# Side-chain changes in a minibinder against a DUF5666 domain-containing protein

The target was a DUF5666 domain-containing protein.

Target sequence: MRGHEMGMGIHGEHVTAAPGGGYQTIATQRGEVTDVNDSSIAVKSEDGFTRTYSVDDNTLVNAGNQGIADVKKGDQVHVKAIVKDGKAAAVQVNDGTQVGRIHDRWMPPPPAPGTGTGTPPN

Starting binder sequence: SEMEMAYRLLYALALLARAKGYPLPAEKVAEYLKGMDADGAFFIIEEFAKYYGVSIEDVKREAQ

The two are predicted to dock like this:
């Protein structure tokens, strides 16, 4: 279903206009976190592609309440980064594994598939 | 726009989750998606679909 495909696929780079003029290279990737700390995140996609992104105070991190500290090794993430001189600086990290924790702050935990409990298991 | 499609997918997901008896606060999720680019928003919607056990293909079909 070509017209209903979501996202940019698994990973890639493209050139786009920069907000202040000129051009910039954008990298995107979805995958598993293989290493993470206060200044970097390493991600491995299902095709084996790996990349390490720098993280700083300007990086928007959509995870629990504590930014990059809530992102854990093994989490499924989406990263948007600016690439300059071969160095990728994360501008946004979206933690898909943390969606349940985000949801729980708003309402009772949703059910997990196939649990059969009759109450939301998460 | 692509973000409009993301919001359509979100509301389709909310409908399907509710049909299974699982509440999804679509307006809260929409606010959470605010500021993401569309690729990030699609990723998060897919992850919510997995969380609720809803097929992303069914979500796409419902959003048409």
């Amino acid at each position: 279903m070509r017209g209903h495909e979501m996202g940019m696929g698994i990973h890639g780079e493209h050139v786009t206009a920069a907000p202040g003029g000129g051009y910039q290279t954008i990298a995107t990737q979805r995958g598993e976190v293989t290493d993470v700390n206060d200044s970097s995140i390493a991600v491995k996609s299902e095709d084996g592609f790996t990349r390490t992104y720098s993280v700083d105070d300007n990086t928007l991190v959509n995870a629990g309440n504590q930014g990059i500290a809530d992102v854990k090794k093994g989490d499924q993430v989406h990263v948007k980064a600016i690439v300059k001189d071969g160095k990728a600086a994360a501008v946004q990290v979206n933690d898909g594994t943390q969606v349940g924790r985000i949801h729980d702050r708003w309402m009772p935990p949703p059910p997990a598939p196939g649990t059969g409990t009759g109450t939301p298991p998460n | 726009s692509e973000m409009e499609m993301a919001y359509r997918l979100l509301y389709a997901l909310a409908l399907l989750a509710r049909a299974k008896g699982y509440p999804l606060p679509a307006e809260k999720v929409a606010e959470y998606l605010k500021g993401m680019d569309a690729d990030g928003a699609f990723f998060i919607i897919e992850e919510f679909a997995k969380y609720y056990g809803v097929s992303i293909e069914d979500v796409k079909r419902e959003a048409q």

All structures and binding outcomes described here were computed, with no experimental measurement behind them.

## Helix 3 and its neighbours at the target's strands

For the binder's G40T variant, predicted affinity declined relative to the starting design. Glycine 40, in helix 3, had only grazed the target's H78 and N94, whereas threonine rested against N94. Nearby, binder Y32 lost its hydrogen bond and packing with target N62, and binder G35 lost its backbone hydrogen bond to target Q92. The branched side chain may have crowded this close approach to the strands. The starting design remained the baseline.

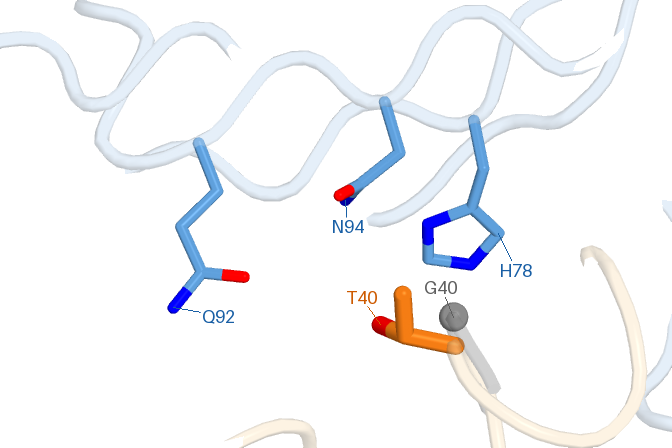
G40T beside target H78, Q92 and N94, with the old side chain in gray, the new one in orange and target residues in blue. In every panel, a dashed line is a polar contact in that particular model; the description keeps to bonds found in a majority of the models.

The paired change G40A/F42M fell in the class of improved predicted affinity. Binder A40 settled against target H78, while M42, also in helix 3, only brushed the target's M6 and G7, where phenylalanine had packed. The bond from binder G35 to target Q92 disappeared, as did the contact of binder F43 with target N94. A methyl group may have filled a gap too small for threonine, but neither change was tested alone. Both were carried forward as the new baseline.

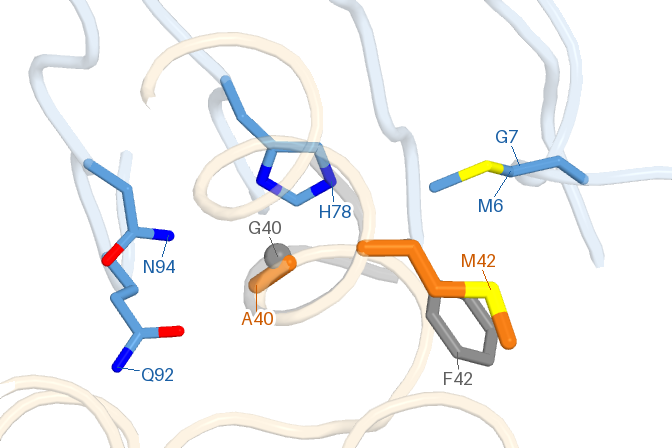
G40A/F42M with target M6, G7, H78, Q92 and N94.

When K28M/D37E was introduced, the baseline was expected to remain the better binder. Methionine in helix 2 lay against target W106, as lysine had, and the longer glutamate in the following loop kept the salt bridge to target K80. With both interactions preserved, the contacts did not explain the decline, and the pair was dropped.

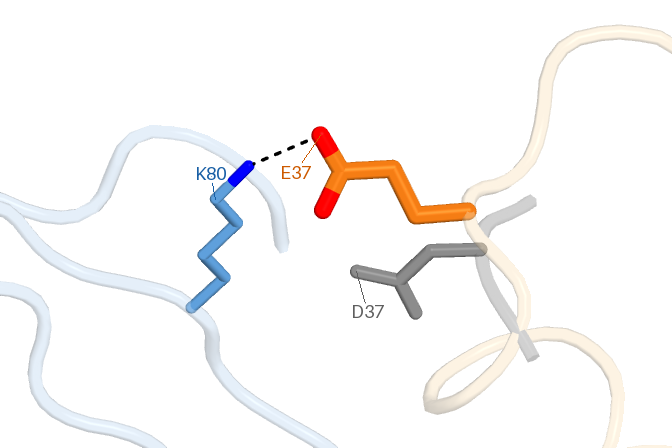
D37E with target K80.

## The V99 and W106 patch and the binder's loops

Judged against the baseline, F48L/K60Y conferred diminished binding in the prediction. Binder F48, in helix 3, had spanned the target's V99 and W106, but leucine reached only V99, and binder Y51 also lost touch with that valine. In helix 4, tyrosine took over the lysine's contact with target M6. Thinner hydrophobic coverage of the target helix was a plausible cause, although the two changes could not be separated.

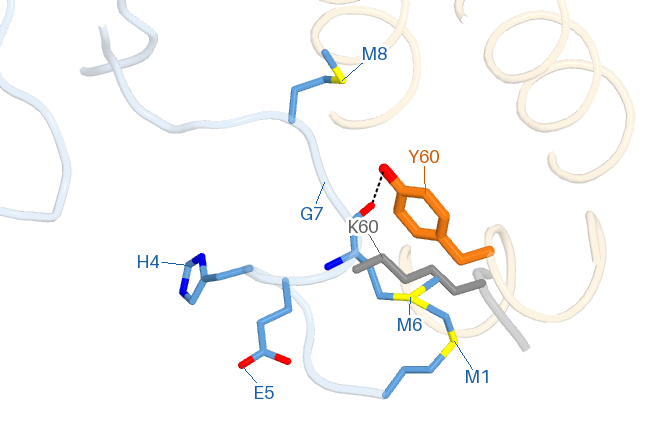
K60Y with target M1, H4, E5, M6, G7 and M8.

The next design carried I44K, and its computed affinity worsened sharply. Isoleucine in the middle of helix 3 had packed against the target's N94 and V99; with lysine, the binder could not be placed reliably. The likely difficulty was the cost of burying a charge where a compact hydrophobic side chain had fitted.

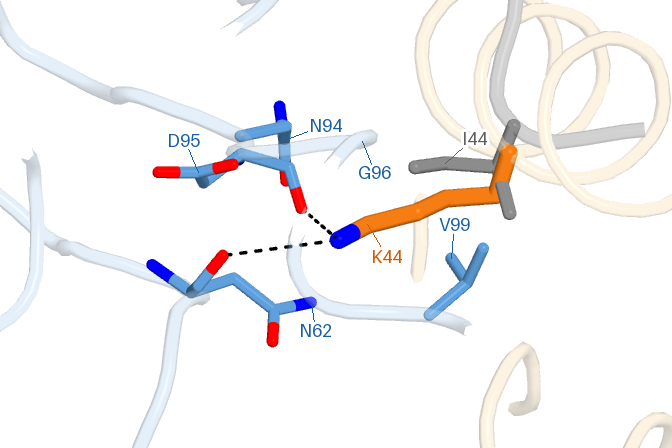
I44K with target N62, N94, D95, G96 and V99.

For the G21S variant, modelled affinity held about steady. Neither residue at this binder loop position made a consistent contact with the target. The adjacent binder Y22 gained contacts with target H103 and M107, but without evident benefit, and the baseline kept its glycine.

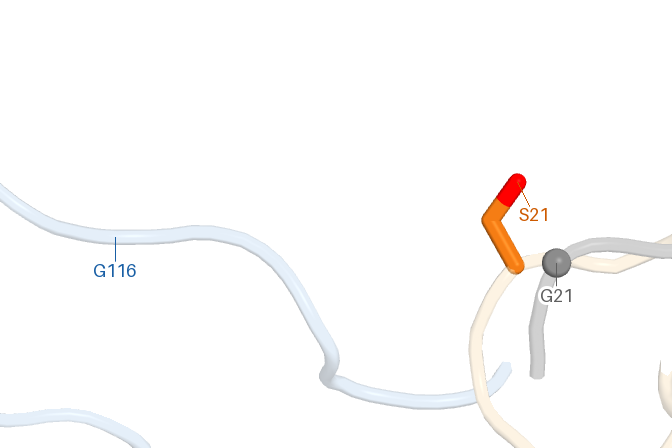
G21S with target G116.

The predicted affinity class for G35D was essentially unaltered. In the loop before helix 3, aspartate only skimmed target Q92, just as glycine had. The position seemed peripheral enough to accept a charge without profiting from it, and the change was not retained.

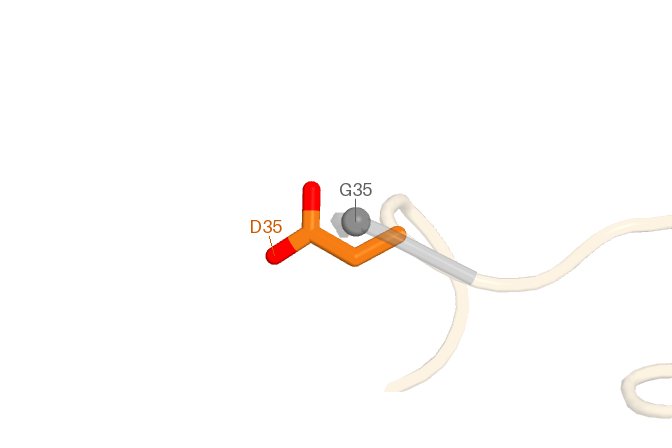
G35D, with no target residue near enough to be drawn.

With K28F in place, the design was predicted to bind less well than the baseline. Phenylalanine kept the contact with target W106, and binder D39 gained a salt bridge to target R30, so the contacts gave no clear reason. Lysine can lay its aliphatic stem on a tryptophan while keeping its charge near the ring or in water. Losing that combination would fit both this result and the earlier design containing K28M.

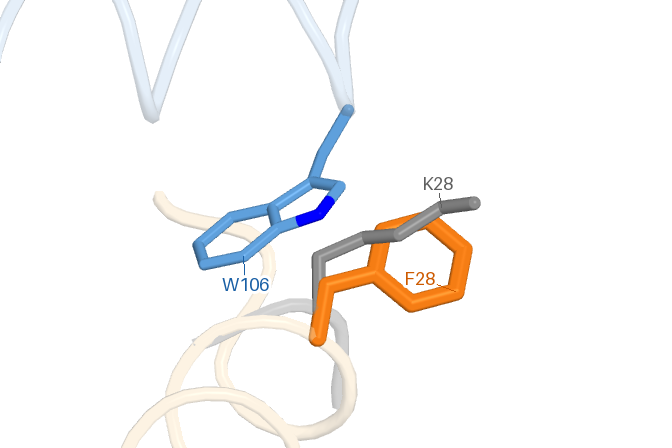
K28F with target W106.

## The binding face of helix 3

Relative to the baseline, E47D conferred greatly diminished predicted binding. Binder E47 had lain against G96 and V99 at the start of the target helix, and the aspartate design yielded no dependable bound arrangement. Because the charge was conserved, the loss probably reflected aspartate's shorter reach, its poorer fit within a helix, or both.

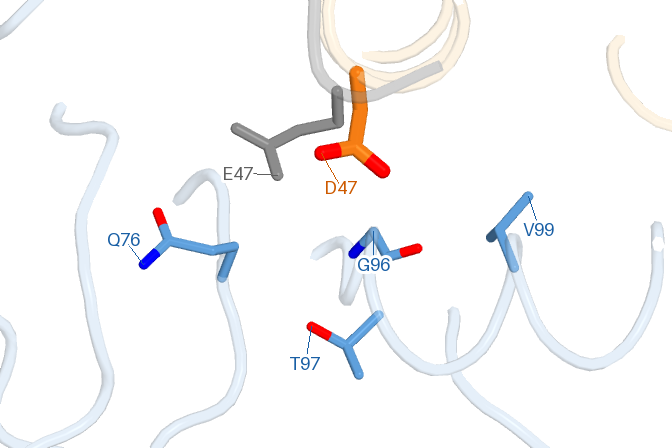
E47D with target Q76, G96, T97 and V99.

A40T/K50I followed, and modelled affinity for the target worsened markedly. Threonine exchanged the alanine's contact with target H78 for one with N94. Binder position 50, previously without a stable partner, formed a backbone hydrogen bond to target N122, and binder D39 and V59 gained contacts with target M8 and M6, respectively. The result agreed with the earlier suggestion that threonine fitted poorly at position 40, but K50I could also have contributed.

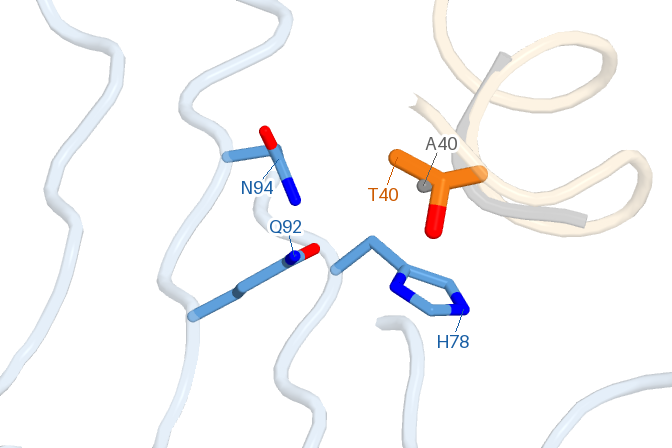
A40T with target H78, Q92 and N94.

For the G21A/F43L variant, predicted affinity declined steeply. Binder position 21 still had no lasting contact. The ring of binder F43 had covered the target's R30, Q76, V77, H78 and G96; leucine kept the strand contacts but no longer reached G96. The binder also shifted on the target, with its Y32 moving from target I102 to V99 and its D39 losing a hydrogen bond to target H78. The broad ring may have helped to seat helix 3, although an effect of G21A was not excluded.

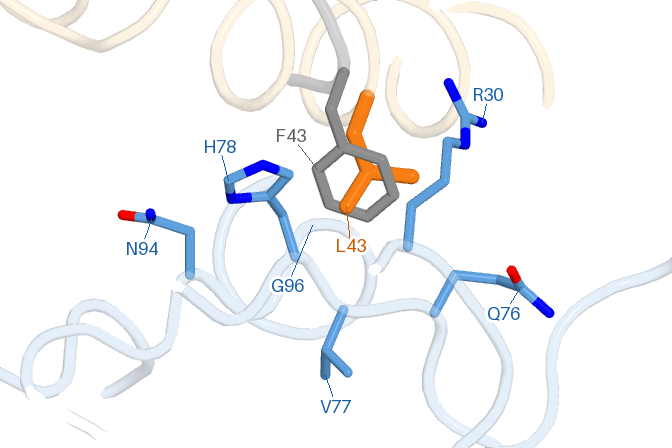
F43L with target R30, Q76, V77, H78, N94 and G96.

## The H103 edge and the aromatic side chains

With Y52L introduced, the baseline was outperformed in predicted binding. Tyrosine near the end of helix 3 had hydrogen-bonded to target H103 and packed against both it and P120, whereas leucine kept only the packing on H103. That histidine now bonded to the backbone of binder P23. Binder Y51 left target V99 and gained a hydrogen bond to D104, and binder G35 recovered its bond to target Q92. The smaller, nonpolar side chain may have supported the histidine while freeing it for another partner. Y52L joined G40A/F42M in the baseline.

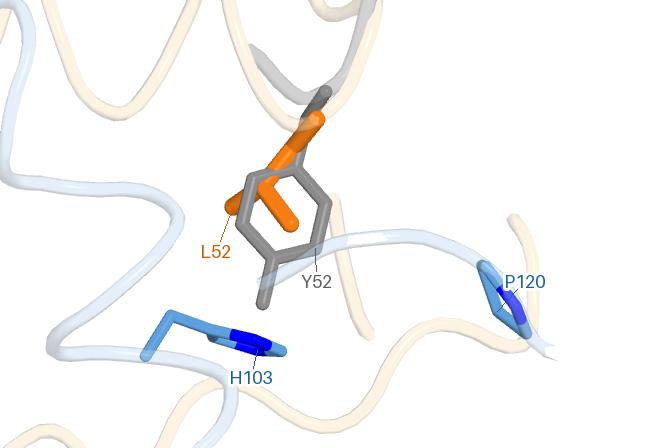
Y52L with target H103 and P120.

Judged against this new baseline, Y51W conferred no appreciable change in computed binding. Tryptophan kept the contacts with target G100 and H103 and added V99, but gave up the hydrogen bond to D104. Binder P23 and Y32 also lost their hydrogen bonds to the target, and binder P25 replaced L52 against target H103. Added packing may have offset the lost polar interactions. Tyrosine was retained.

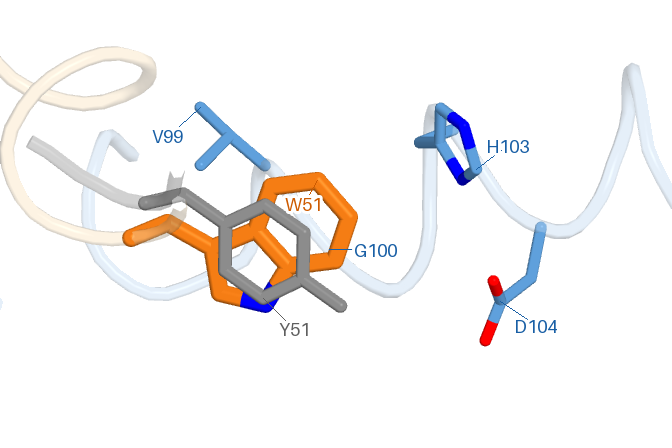
Y51W with target V99, G100, H103 and D104.

F43Y/K60V belonged to the class of compromised predicted affinity. Tyrosine preserved most of the ring's packing and added hydrogen bonds to the backbone of target Q76 and V77, but binder A40 parted from target H78. In helix 4, valine lost the lysine's faint contact with target M8. The new bonds may not have repaid the cost of removing the hydroxyl from water, though K60V could have shared responsibility.

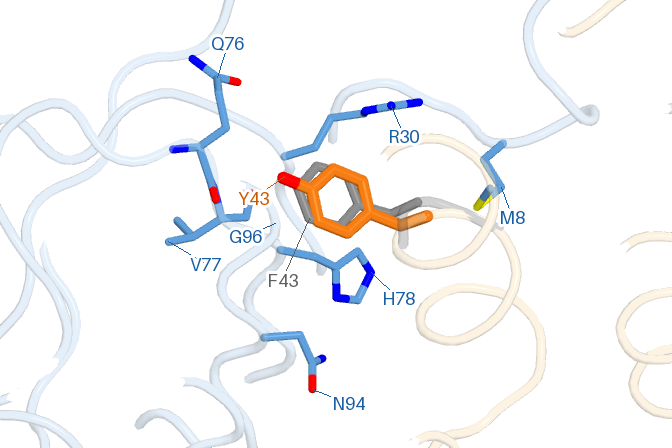
F43Y with target M8, R30, Q76, V77, H78, N94 and G96.

The next design carried P23W, and expected affinity worsened. Tryptophan in this binder loop kept both the backbone hydrogen bond to target H103 and the packing on M107, but binder P25 lost its own contact with M107. Proline's rigid ring may have held the loop in a shape that the bulkier, more flexible residue did not maintain.

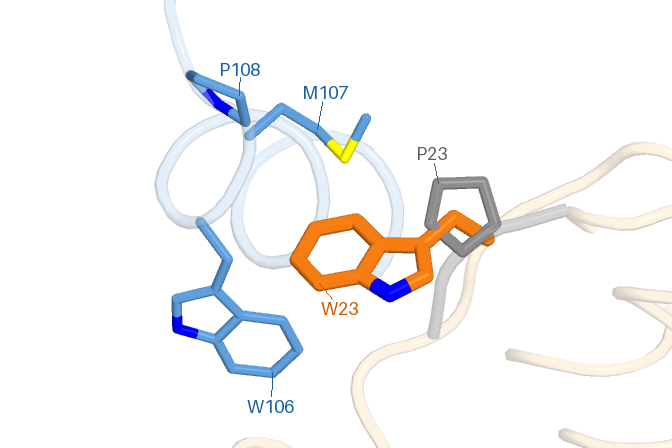
P23W with target W106, M107 and P108.

For the F48K variant, modelled affinity fell far below the baseline. Phenylalanine had packed on target V99 and W106; lysine instead hydrogen-bonded to the V99 backbone and to H103, against which it also lay. Binder G35, A40 and I44 lost their respective contacts with target Q92, H78 and N94. Polar bonds apparently could not replace the ring's hydrophobic coverage, a reading consistent with the earlier design containing F48L.

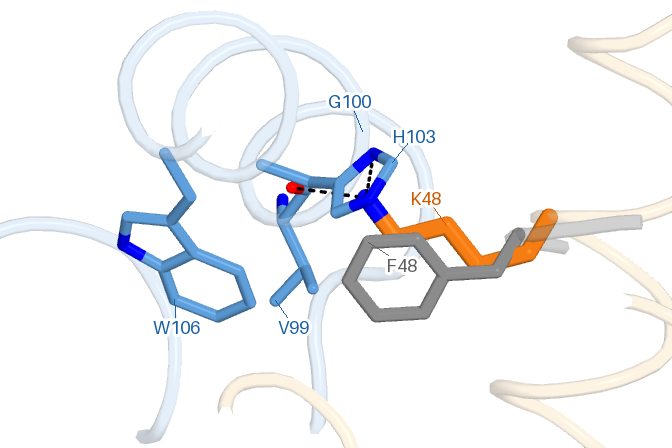
F48K with target V99, G100, H103 and W106.

## The interface as a whole

The best design was G40A/F42M/Y52L. It was predicted to bind far better than the starting design, and its interface was modelled with confidence.

Final binder sequence: SEMEMAYRLLYALALLARAKGYPLPAEKVAEYLKGMDADAAMFIIEEFAKYLGVSIEDVKREAQ

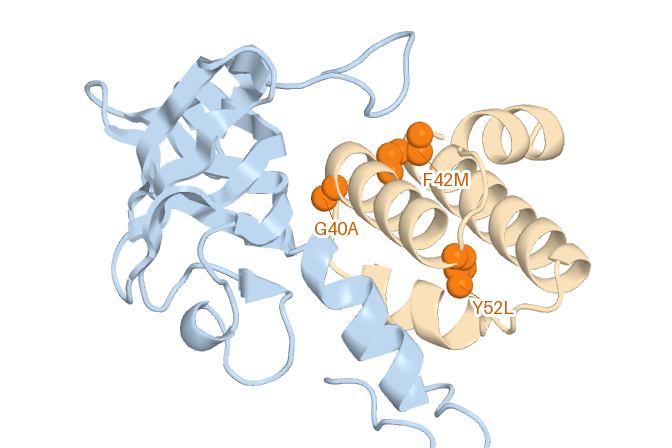
The whole final complex, with the target in pale blue, the binder in pale orange and the side chains changed by G40A/F42M/Y52L as orange spheres.

The predictions favored a binder whose helix 3 covered both the target's strands and its helix around V99. Single changes gave the clearest support to a hydrophobic I44, a full-length glutamate at 47 and a large nonpolar ring at 48. Paired changes suggested, less directly, phenylalanine at 43 and a small alanine at 40, both against target H78, with methionine accommodated at 42. Salt bridges from binder D37 and E46 to target K80 and R30 flanked this core.

Along the target's H103, W106 and M107, the predictions favored leucine at binder position 52, proline at 23 and lysine at 28. Position 51 accepted tyrosine or tryptophan, and the loops tolerated G21S and G35D. The changes to avoid were lysine at 44 or 48, aspartate at 47, threonine at 40 and bulky aromatics at 23 or 28. New hydrogen bonds did not improve predicted binding in designs that gave up packing along the core of helix 3.